# Fitting a helical minibinder to ribosomal protein bS16

A proline in one helix of the bacterial small ribosomal subunit protein bS16 offers its ring as a small nonpolar knob, in a site otherwise rich in lysine and arginine. An 87-residue minibinder is modelled against this surface. Every structure here is computed, and each effect on binding is a judgment drawn from a prediction model's assessment of the interface, with nothing measured.

Target sequence: MVKIRMKRGGAKKRPHYRVIAIDHREKRDGRALEYLGTYDPISEPPEIKLDAEKIQAWVDKGAQLAPSVKALLKRARKLGQDTPPAPVEAAGAAEGTA

Starting binder: SKKEIYKKAVIEIMNKYRDKAEKDDAYSNALDLLMEYYVYIEGEDLEPDDESFDEFVEEVKDDFSEETIKIFKKFFDELKELIKKAQ

A model of the two together, with the target as the first chain:
């Protein structure tokens, strides 16, 4: 069984969370099957970046969402942020217009 | 606002135990649970009360040690106190 859950980021001391797919049978291994997004609770506004398409693909295969991930998806949908995260260069492509 | 008060209280607890969490996996896991709980109650428009806490613990307890859950309960009690003082 695969679960989709939040996990705190690596060596950084600032709170930063990854949303990951993890195999429940390897539950204590901590190895992510796929990285599905990020959550930065410190930024203002809080930053939610979720790959809703990949998350849905896992759910279609029987993956279960942790309560926190369900809530993040709901919030992202309310904010109109439920599209897959785009490469930053799409926003940065305008850097040459100055 | 009430949600900003909750967020500030969670961050205060995370800062308070940051050094201990670097040395103690149960504290580290409990801080992660505290943030996940905050995300859960915010997203569901719930209050940080015993009912929402107990519901959340039932969903996650099998993935964590009894020690981690005990420390998480301690953090929840501190969260309630901080919210009370901010009101």
């Amino acid at each position: 069984m695969v679960k989709i859950r939040m996990k705190r980021g690596g060596a950084k001391k600032r709170p930063h969370y990854r949303v990951i797919a993890i195999d429940h049978r390897e539950k204590r291994d901590g190895r992510a099957l796929e990285y599905l997004g990020t959550y930065d609770p410190i930024s203002e506004p809080p930053e939610i970046k979720l790959d809703a398409e990949k998350i849905q693909a896992w759910v279609d295969k029987g993956a279960q969402l942790a309560p926190s991930v369900k809530a993040l998806l709901k919030r992202a949908r309310k904010l109109g942020q439920d599209t897959p995260p785009a490469p930053v260069e799409a926003a940065g492509a305008a850097e040459g217009t100055a | 606002s009430k949600k900003e008060i909750y967020k500030k209280a969670v961050i205060e607890i995370m800062n308070k135990y940051r050094d201990k969490a670097e040395k103690d996996d149960a504290y580290s896991n409990a801080l992660d649970l505290l943030m996940e709980y905050y995300v859960y109650i915010e997203g569901e428009d719930l209050e940080p009360d015993d009912e929402s806490f107990d519901e959340f613990v039932e969903e996650v307890k099998d993935d964590f040690s009894e020690e981690t859950i005990k420390i998480f309960k301690k953090f929840f009690d501190e969260l309630k106190e901080l919210i009370k003082k901010a009101q």

At the start, the binder's first helix lies along target Pro15, Pro41 and Ile42. Its second runs from target Arg8 past Met6 and Ser68 to Arg75, and its third helps cover that proline knob, Pro67.

## Round 1: E59Y

Binder Glu59, in the third helix, rests on target Pro67. With tyrosine in its place, the modelled interaction is essentially unchanged, and the change is not kept. Tyr59 lies on the same proline, apparently gaining little from its ring.

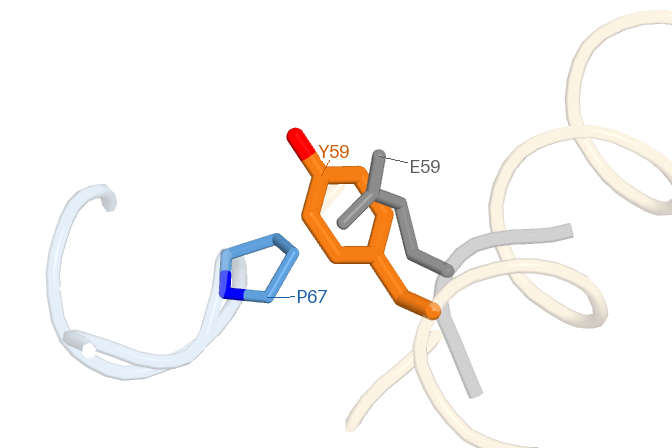
E59Y beside target Pro67, with the old side chain gray, the new one orange and target residues blue. These views use one predicted model apiece and draw its polar contacts as dashes; the discussion ignores those that don't recur across predictions.

## Round 2: L31V, E36A, Y37F, G43D

In the binder's second helix, Glu36 lies against target Met6 and hydrogen-bonds to Ser68. Leu31 grazes target Arg8 and Tyr17, Gly43 grazes target Ala71 and Lys74, and Tyr37 has no steady partner. Changing all four is computed to be unfavorable, so the starting design stays. The variant cannot be placed reliably. Alanine's inability to make the hydrogen bond is one possible cause among several.

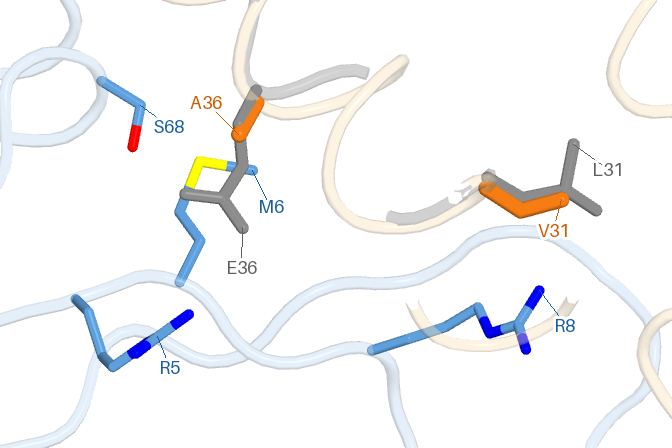
E36A and L31V, with the variant laid onto the earlier pose, near target Arg5, Met6, Arg8 and Ser68.

## Round 3: M14I

Met14, on the binder's first helix, sits against target Pro15. Isoleucine here is expected to enhance affinity, giving a new best design so far. Ile14 only brushes target Tyr17, so the contacts do not explain the gain.

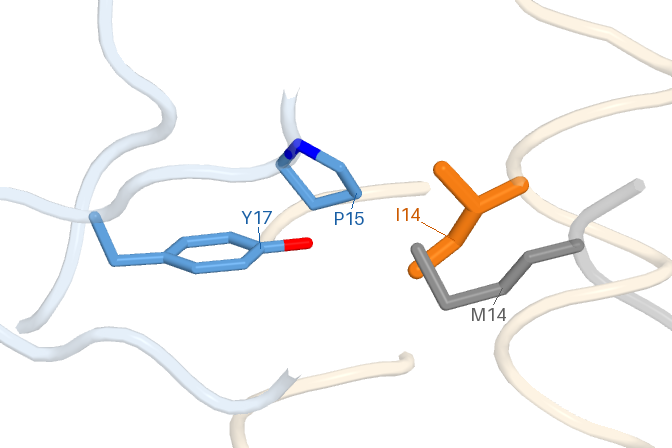
M14I with target Pro15 and Tyr17.

## Round 4: R18Y

Binder Arg18 hydrogen-bonds to the backbone of target Lys12, in a loop. Tyrosine leaves predicted affinity about level and is not adopted. Its ring lies on target Ala11 and Lys12, while binder Asp19 gains a salt bridge to that lysine, probably an even trade for the lost bond.

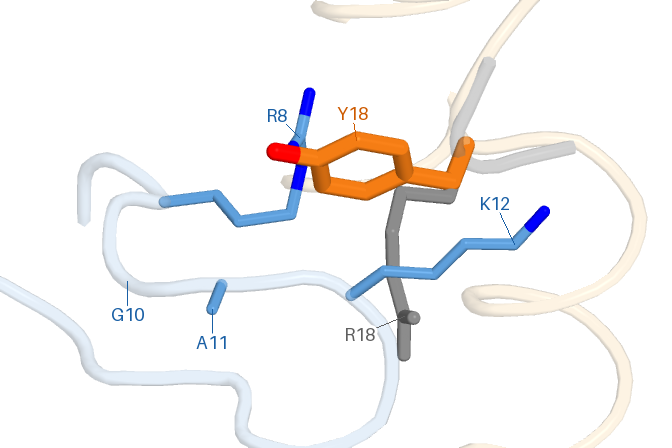
R18Y with target Arg8, Gly10, Ala11 and Lys12.

## Round 5: Y40R

Binder Tyr40 leans on target Pro67 from the second helix. The modelled interaction gets weaker with arginine, so tyrosine stays. Arg40 hardly reaches the proline, and binder Phe56 loses its contact there too. Aromatic rings stack well on proline, and a flexible, positive side chain is likely a poor substitute.

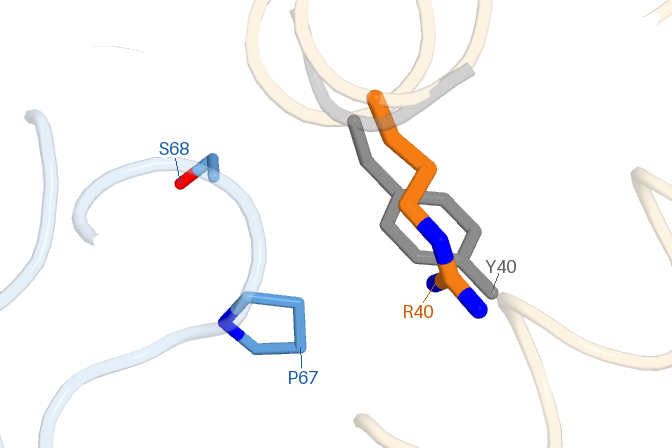
Y40R beside target Pro67 and Ser68.

## Round 6: I11F, R18Y, E42I, D45E

Binder Ile11 touches target Ile42, Arg18 bonds to the target's Lys12 backbone, Glu42 pairs with target Arg75, and Asp45 has no lasting contact. The combination is computed to be favorable, and all four changes carry forward.

Phe11 now lies on target Pro15 and Pro41, and Tyr18 on target Ala11 and Lys12. Binder Asp19 and Asp32 gain salt bridges to target Lys12 and Arg8 respectively, while the bridge to Arg75 goes. Since R18Y alone is neutral, the phenylalanine against prolines is a tempting explanation, but nothing isolates it.

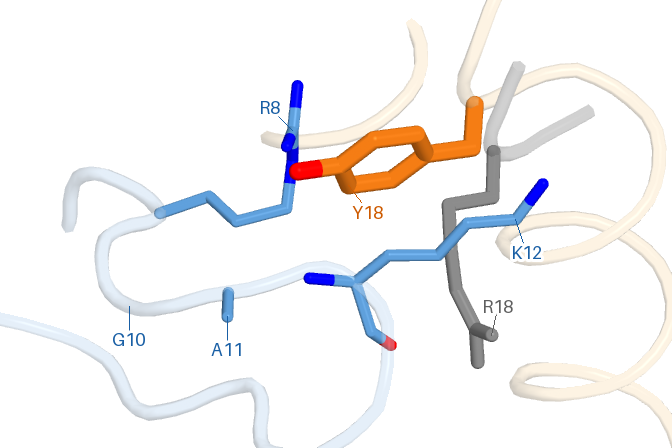
R18Y near target Arg8, Gly10, Ala11 and Lys12.

## Round 7: A21E, E36R, I42L, E44L

Binder Glu36 by now pairs with target Arg5 as well as contacting Met6 and Ser68, and binder Glu44 pairs with target Lys74. Binder Ala21 and Ile42 skim target Arg8 and Arg75 respectively. These changes are expected to reduce affinity sharply and are dropped. No trustworthy pose emerges, though replacing acids that face basic residues, one of them with arginine, is a plausible cause.

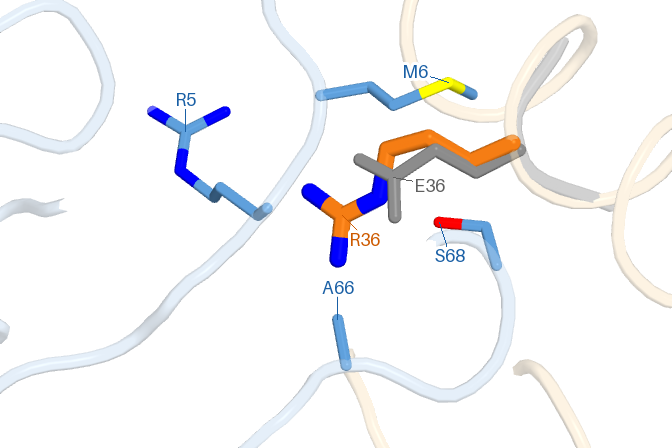
E36R with target Arg5, Met6, Ala66 and Ser68.

## Round 8: E4Q, E59L

Binder Glu4 sits near the like charge of target Glu44, and binder Glu59 still rests on target Pro67. With both replaced, the modelled interaction gets stronger, and this becomes the best design so far. Gln4 removes the repulsion, Leu59 gives the proline a nonpolar partner, and binder Met35 picks up target Tyr39. Either change, or both, could be responsible.

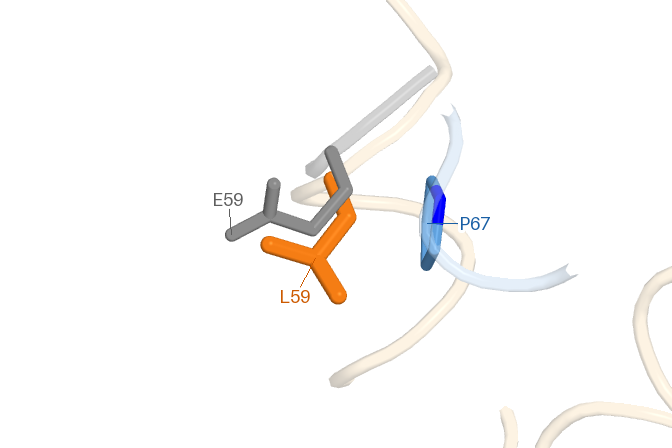
E59L against target Pro67.

## Round 9: V39E, D63H

Binder Val39 nestles among target Met6, Tyr39, Ser68 and Leu72, while binder Asp63 forms a salt bridge with target Lys3. The pair of changes is computed to be strongly unfavorable and is discarded. Glu39 hydrogen-bonds to target Tyr39 and pairs with Arg75, and His63 touches target Lys3 and His24 without a salt bridge. The new bonds probably cannot repay putting a charge in a largely nonpolar patch, losing the Lys3 pairing, or both.

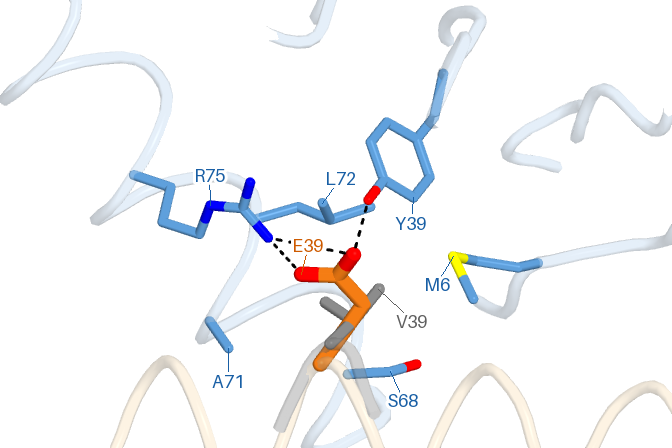
V39E among target Met6, Tyr39, Ser68, Leu72 and Arg75.

## Round 10: E36D, V39I, L59F, F64K

Binder Glu36 and Phe64 both engage target Arg5, Val39 occupies the patch by target Leu72, and Leu59 covers target Pro67. The modelled interaction gets much weaker, and none of the changes is kept. Ile39 and Phe59 retain their partners, but the shorter Asp36 loses target Arg5 and Met6, and Lys64 brings positive charge near that arginine. Suspicion therefore falls on the surroundings of Arg5.

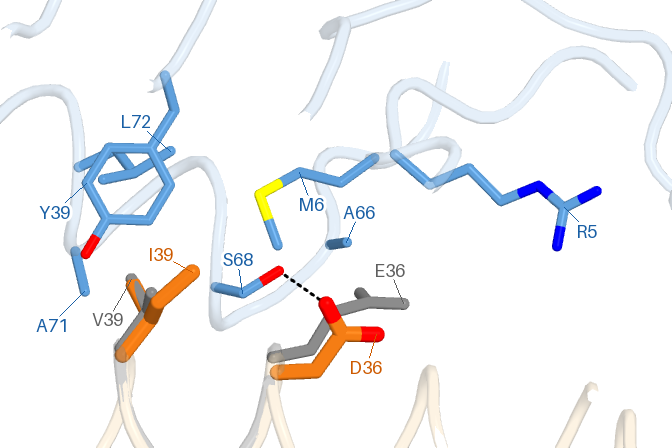
V39I and E36D with target Arg5, Met6, Tyr39, Ser68 and Leu72.

## Round 11: E36K

Here binder Glu36 changes alone, from its place between target Arg5, Met6 and Ser68. Lysine is expected to reduce affinity greatly and is rejected. It still touches Met6 and Ser68, but the salt bridge and hydrogen bond vanish, and binder Tyr18, Asp32 and Met35 lose contacts too. Reversing the charge beside target Arg5 likely unsettles the wider interface.

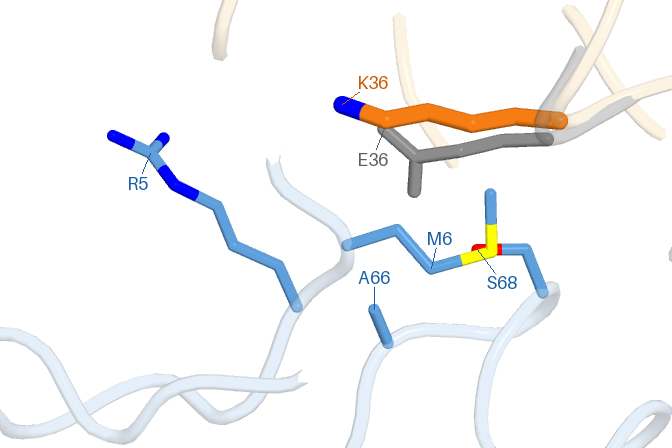
E36K with target Arg5, Met6, Ala66 and Ser68.

## Round 12: E36L

The same glutamate, partner to target Arg5 and Ser68, becomes an uncharged leucine. This is computed to be highly unfavorable, so Glu36 remains. There is no dependable pose to inspect, but leucine adds no positive charge, which suggests that losing the carboxylate is costly in itself.

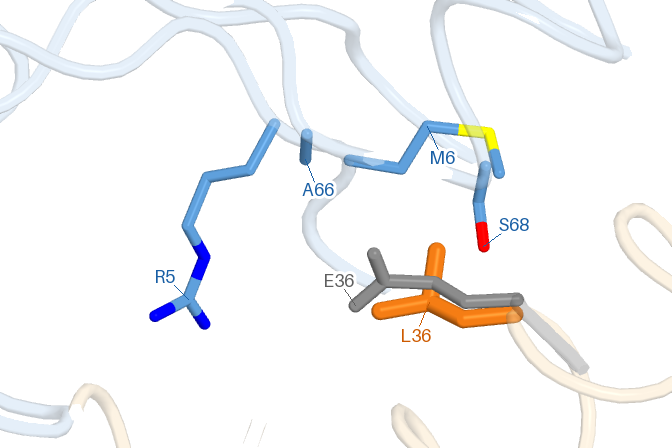
E36L near target Arg5, Met6, Ala66 and Ser68.

## Round 13: Y18D, E22Q, D32Q, E44R

Binder Tyr18 covers target Ala11 and Lys12, and binder Asp32 holds target Arg8 by both side chain and backbone. Binder Glu44 just reaches target Lys74, while Glu22 has no steady partner. The modelled interaction weakens, and the set is left behind. Asp18 takes over the pairing with target Arg8, Gln32 bonds to the target's Met6 backbone, and Arg44 finds nothing. That rearrangement may not replace the tyrosine's packing and the original hold on the arginine.

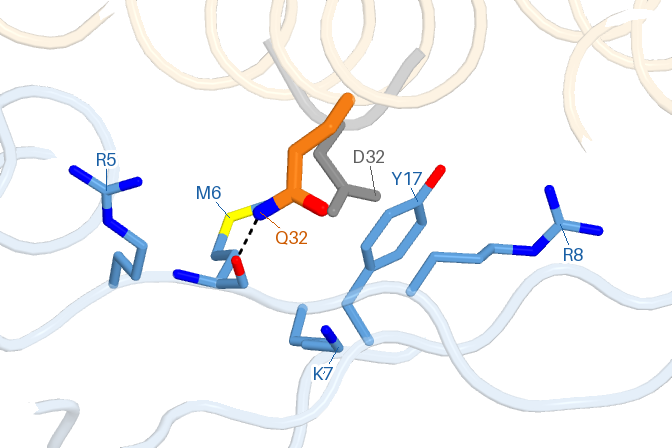
D32Q with target Arg5, Met6, Lys7, Arg8 and Tyr17.

## Round 14: F64N

Phe64, in a binder loop, lies against target Arg5. Asparagine is expected to reduce affinity and is not retained. It makes no steady contact, presumably because a small amide lacks the broad face that a ring offers an arginine.

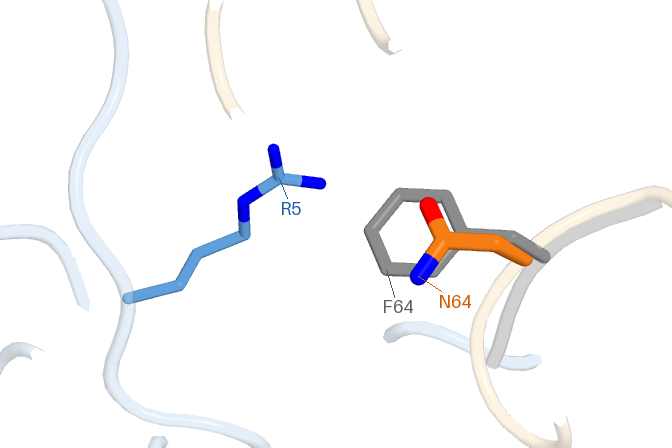
F64N beside target Arg5.

## Round 15: M35V

Binder Met35 spans target Tyr17, Tyr39 and Pro41. Shortening it to valine makes the modelled interaction far weaker, and methionine stays. Val35 reaches only Tyr17, so this nonpolar surface seems to need a long, adaptable side chain. Valine is also less at home in a helix.

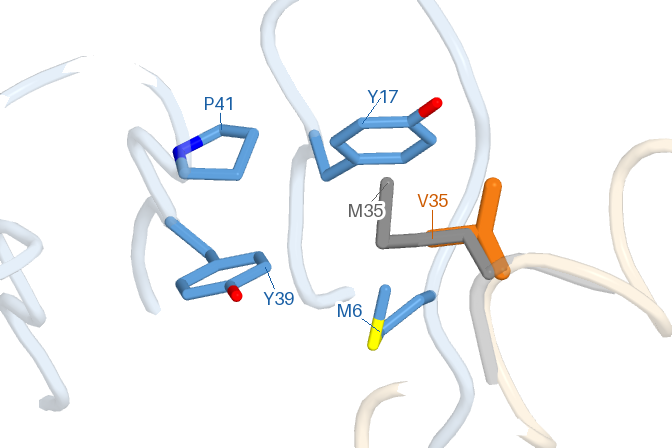
M35V with target Met6, Tyr17, Tyr39 and Pro41.

## Round 16: D25S

Binder Asp25 makes only glancing contact with target Lys27 and Arg28. Serine is computed to be about neutral, and the best design so far stands. Ser25 has no regular partner, consistent with a peripheral position that contributes little.

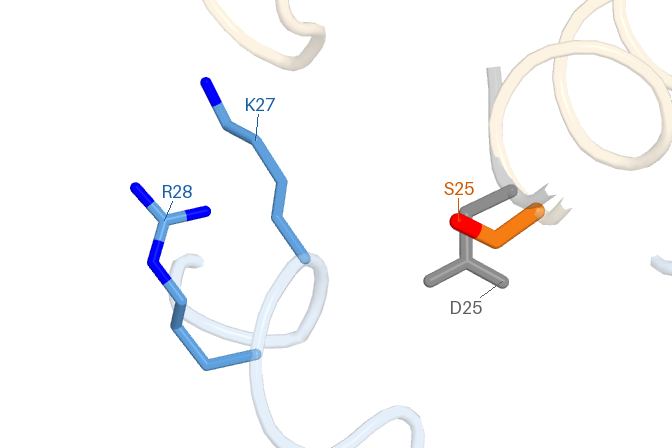
D25S near target Lys27 and Arg28.

## Round 17: N15E

Asn15, on the binder's first helix, lies just within reach of target Lys12 and Lys13. Glutamate is expected to enhance affinity and is carried forward. Glu15 settles against both lysines and forms a salt bridge with Lys13. Its extra length and negative charge appear to suit this basic loop.

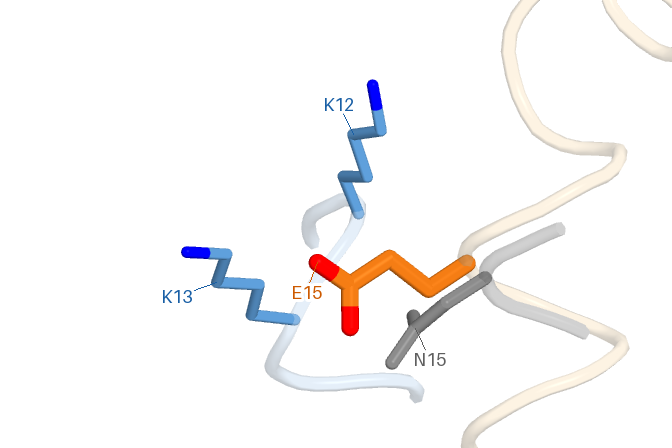
N15E with target Lys12 and Lys13.

## Round 18: F11P, S28P, L31E, L59Q

Binder Phe11 covers target Pro15, Pro41 and Ile42, binder Ser28 and Leu31 brush target Arg8, and Leu59 rests on target Pro67. The modelled interaction gets far weaker, and the changes are set aside. Glu31 pairs with target Arg8 and Gln59 keeps its partner, but Pro11 loses contact and binder Glu15 lets go of the target lysines. Prolines within two binder helices may distort them, although the blame cannot be apportioned.

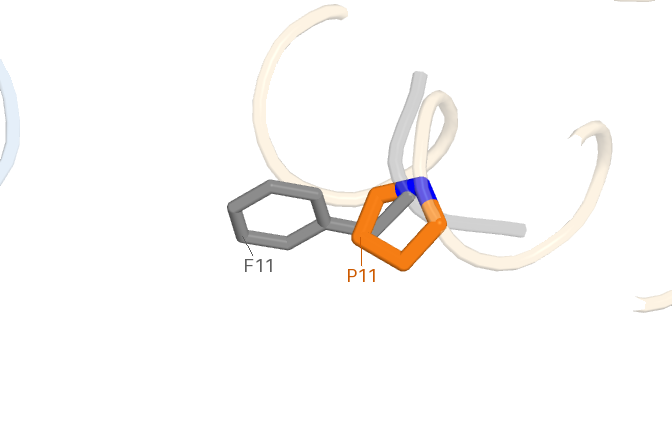
F11P, with the old binder laid onto the new pose and no target residue close enough to draw.

## Round 19: Y18Q

Binder Tyr18 lies on target Ala11 and Lys12, one helical turn from binder Glu15. Glutamine is computed to be strongly unfavorable, so tyrosine is kept. Gln18 hydrogen-bonds to target Arg8 instead, and Glu15 loses its hold on target Lys12 and Lys13. The ring may steady the loop for Glu15, which could explain why tyrosine offers no advantage over arginine in round 4, before that glutamate is present.

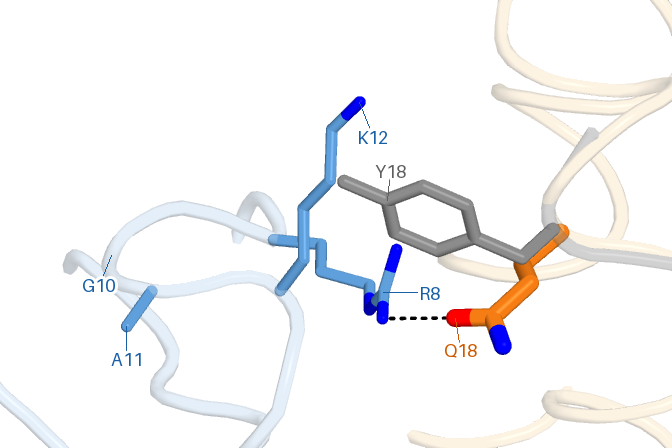
Y18Q with target Arg8, Gly10, Ala11 and Lys12.

## The final design and what bS16 wants

The best design overall comes from round 17 and carries E4Q, I11F, M14I, N15E, R18Y, E42I, D45E and E59L. Its modelled interaction is far stronger than the starting design's, and its interface is predicted with confidence.

Final binder: SKKQIYKKAVFEIIEKYYDKAEKDDAYSNALDLLMEYYVYIIGEELEPDDESFDEFVELVKDDFSEETIKIFKKFFDELKELIKKAQ

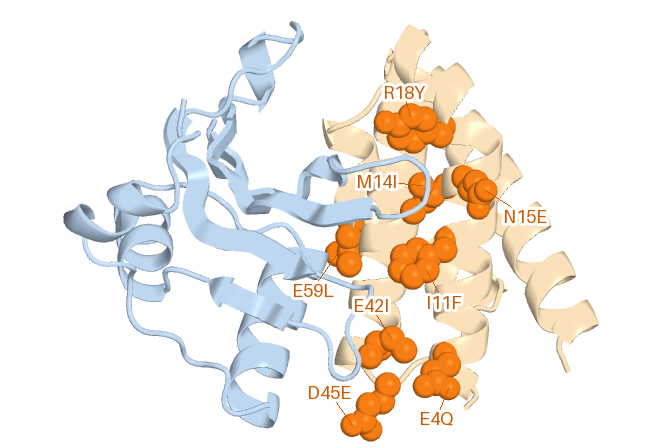
The whole final complex, with the target pale blue, the binder pale orange and side chains that differ from the start as orange spheres.

The predictions favor a second helix that combines acids with nonpolar packing. Binder Glu36 is the clearest case, with the length and charge to reach target Arg5 and Ser68, followed by the long Met35 across target Tyr17, Tyr39 and Pro41. Combined changes also point, less firmly, to a nonpolar Val39 by target Met6 and Leu72, Asp32 at target Arg8, and Asp63 at target Lys3.

Around this core, they favor binder rings on target side chains: Tyr40 on Pro67, Phe64 on Arg5, Tyr18 on Ala11 and Lys12, and perhaps Phe11 on Pro15 and Pro41. On the first helix they also prefer isoleucine at 14 and a glutamate at 15 facing target Lys13. They disfavor positive charge near target Arg5, shortening Met35, and trading the rings at 18, 40 or 64 for flexible polar groups in the finished interface. Charge at binder position 39 and prolines in the contacting helices are probably best avoided too.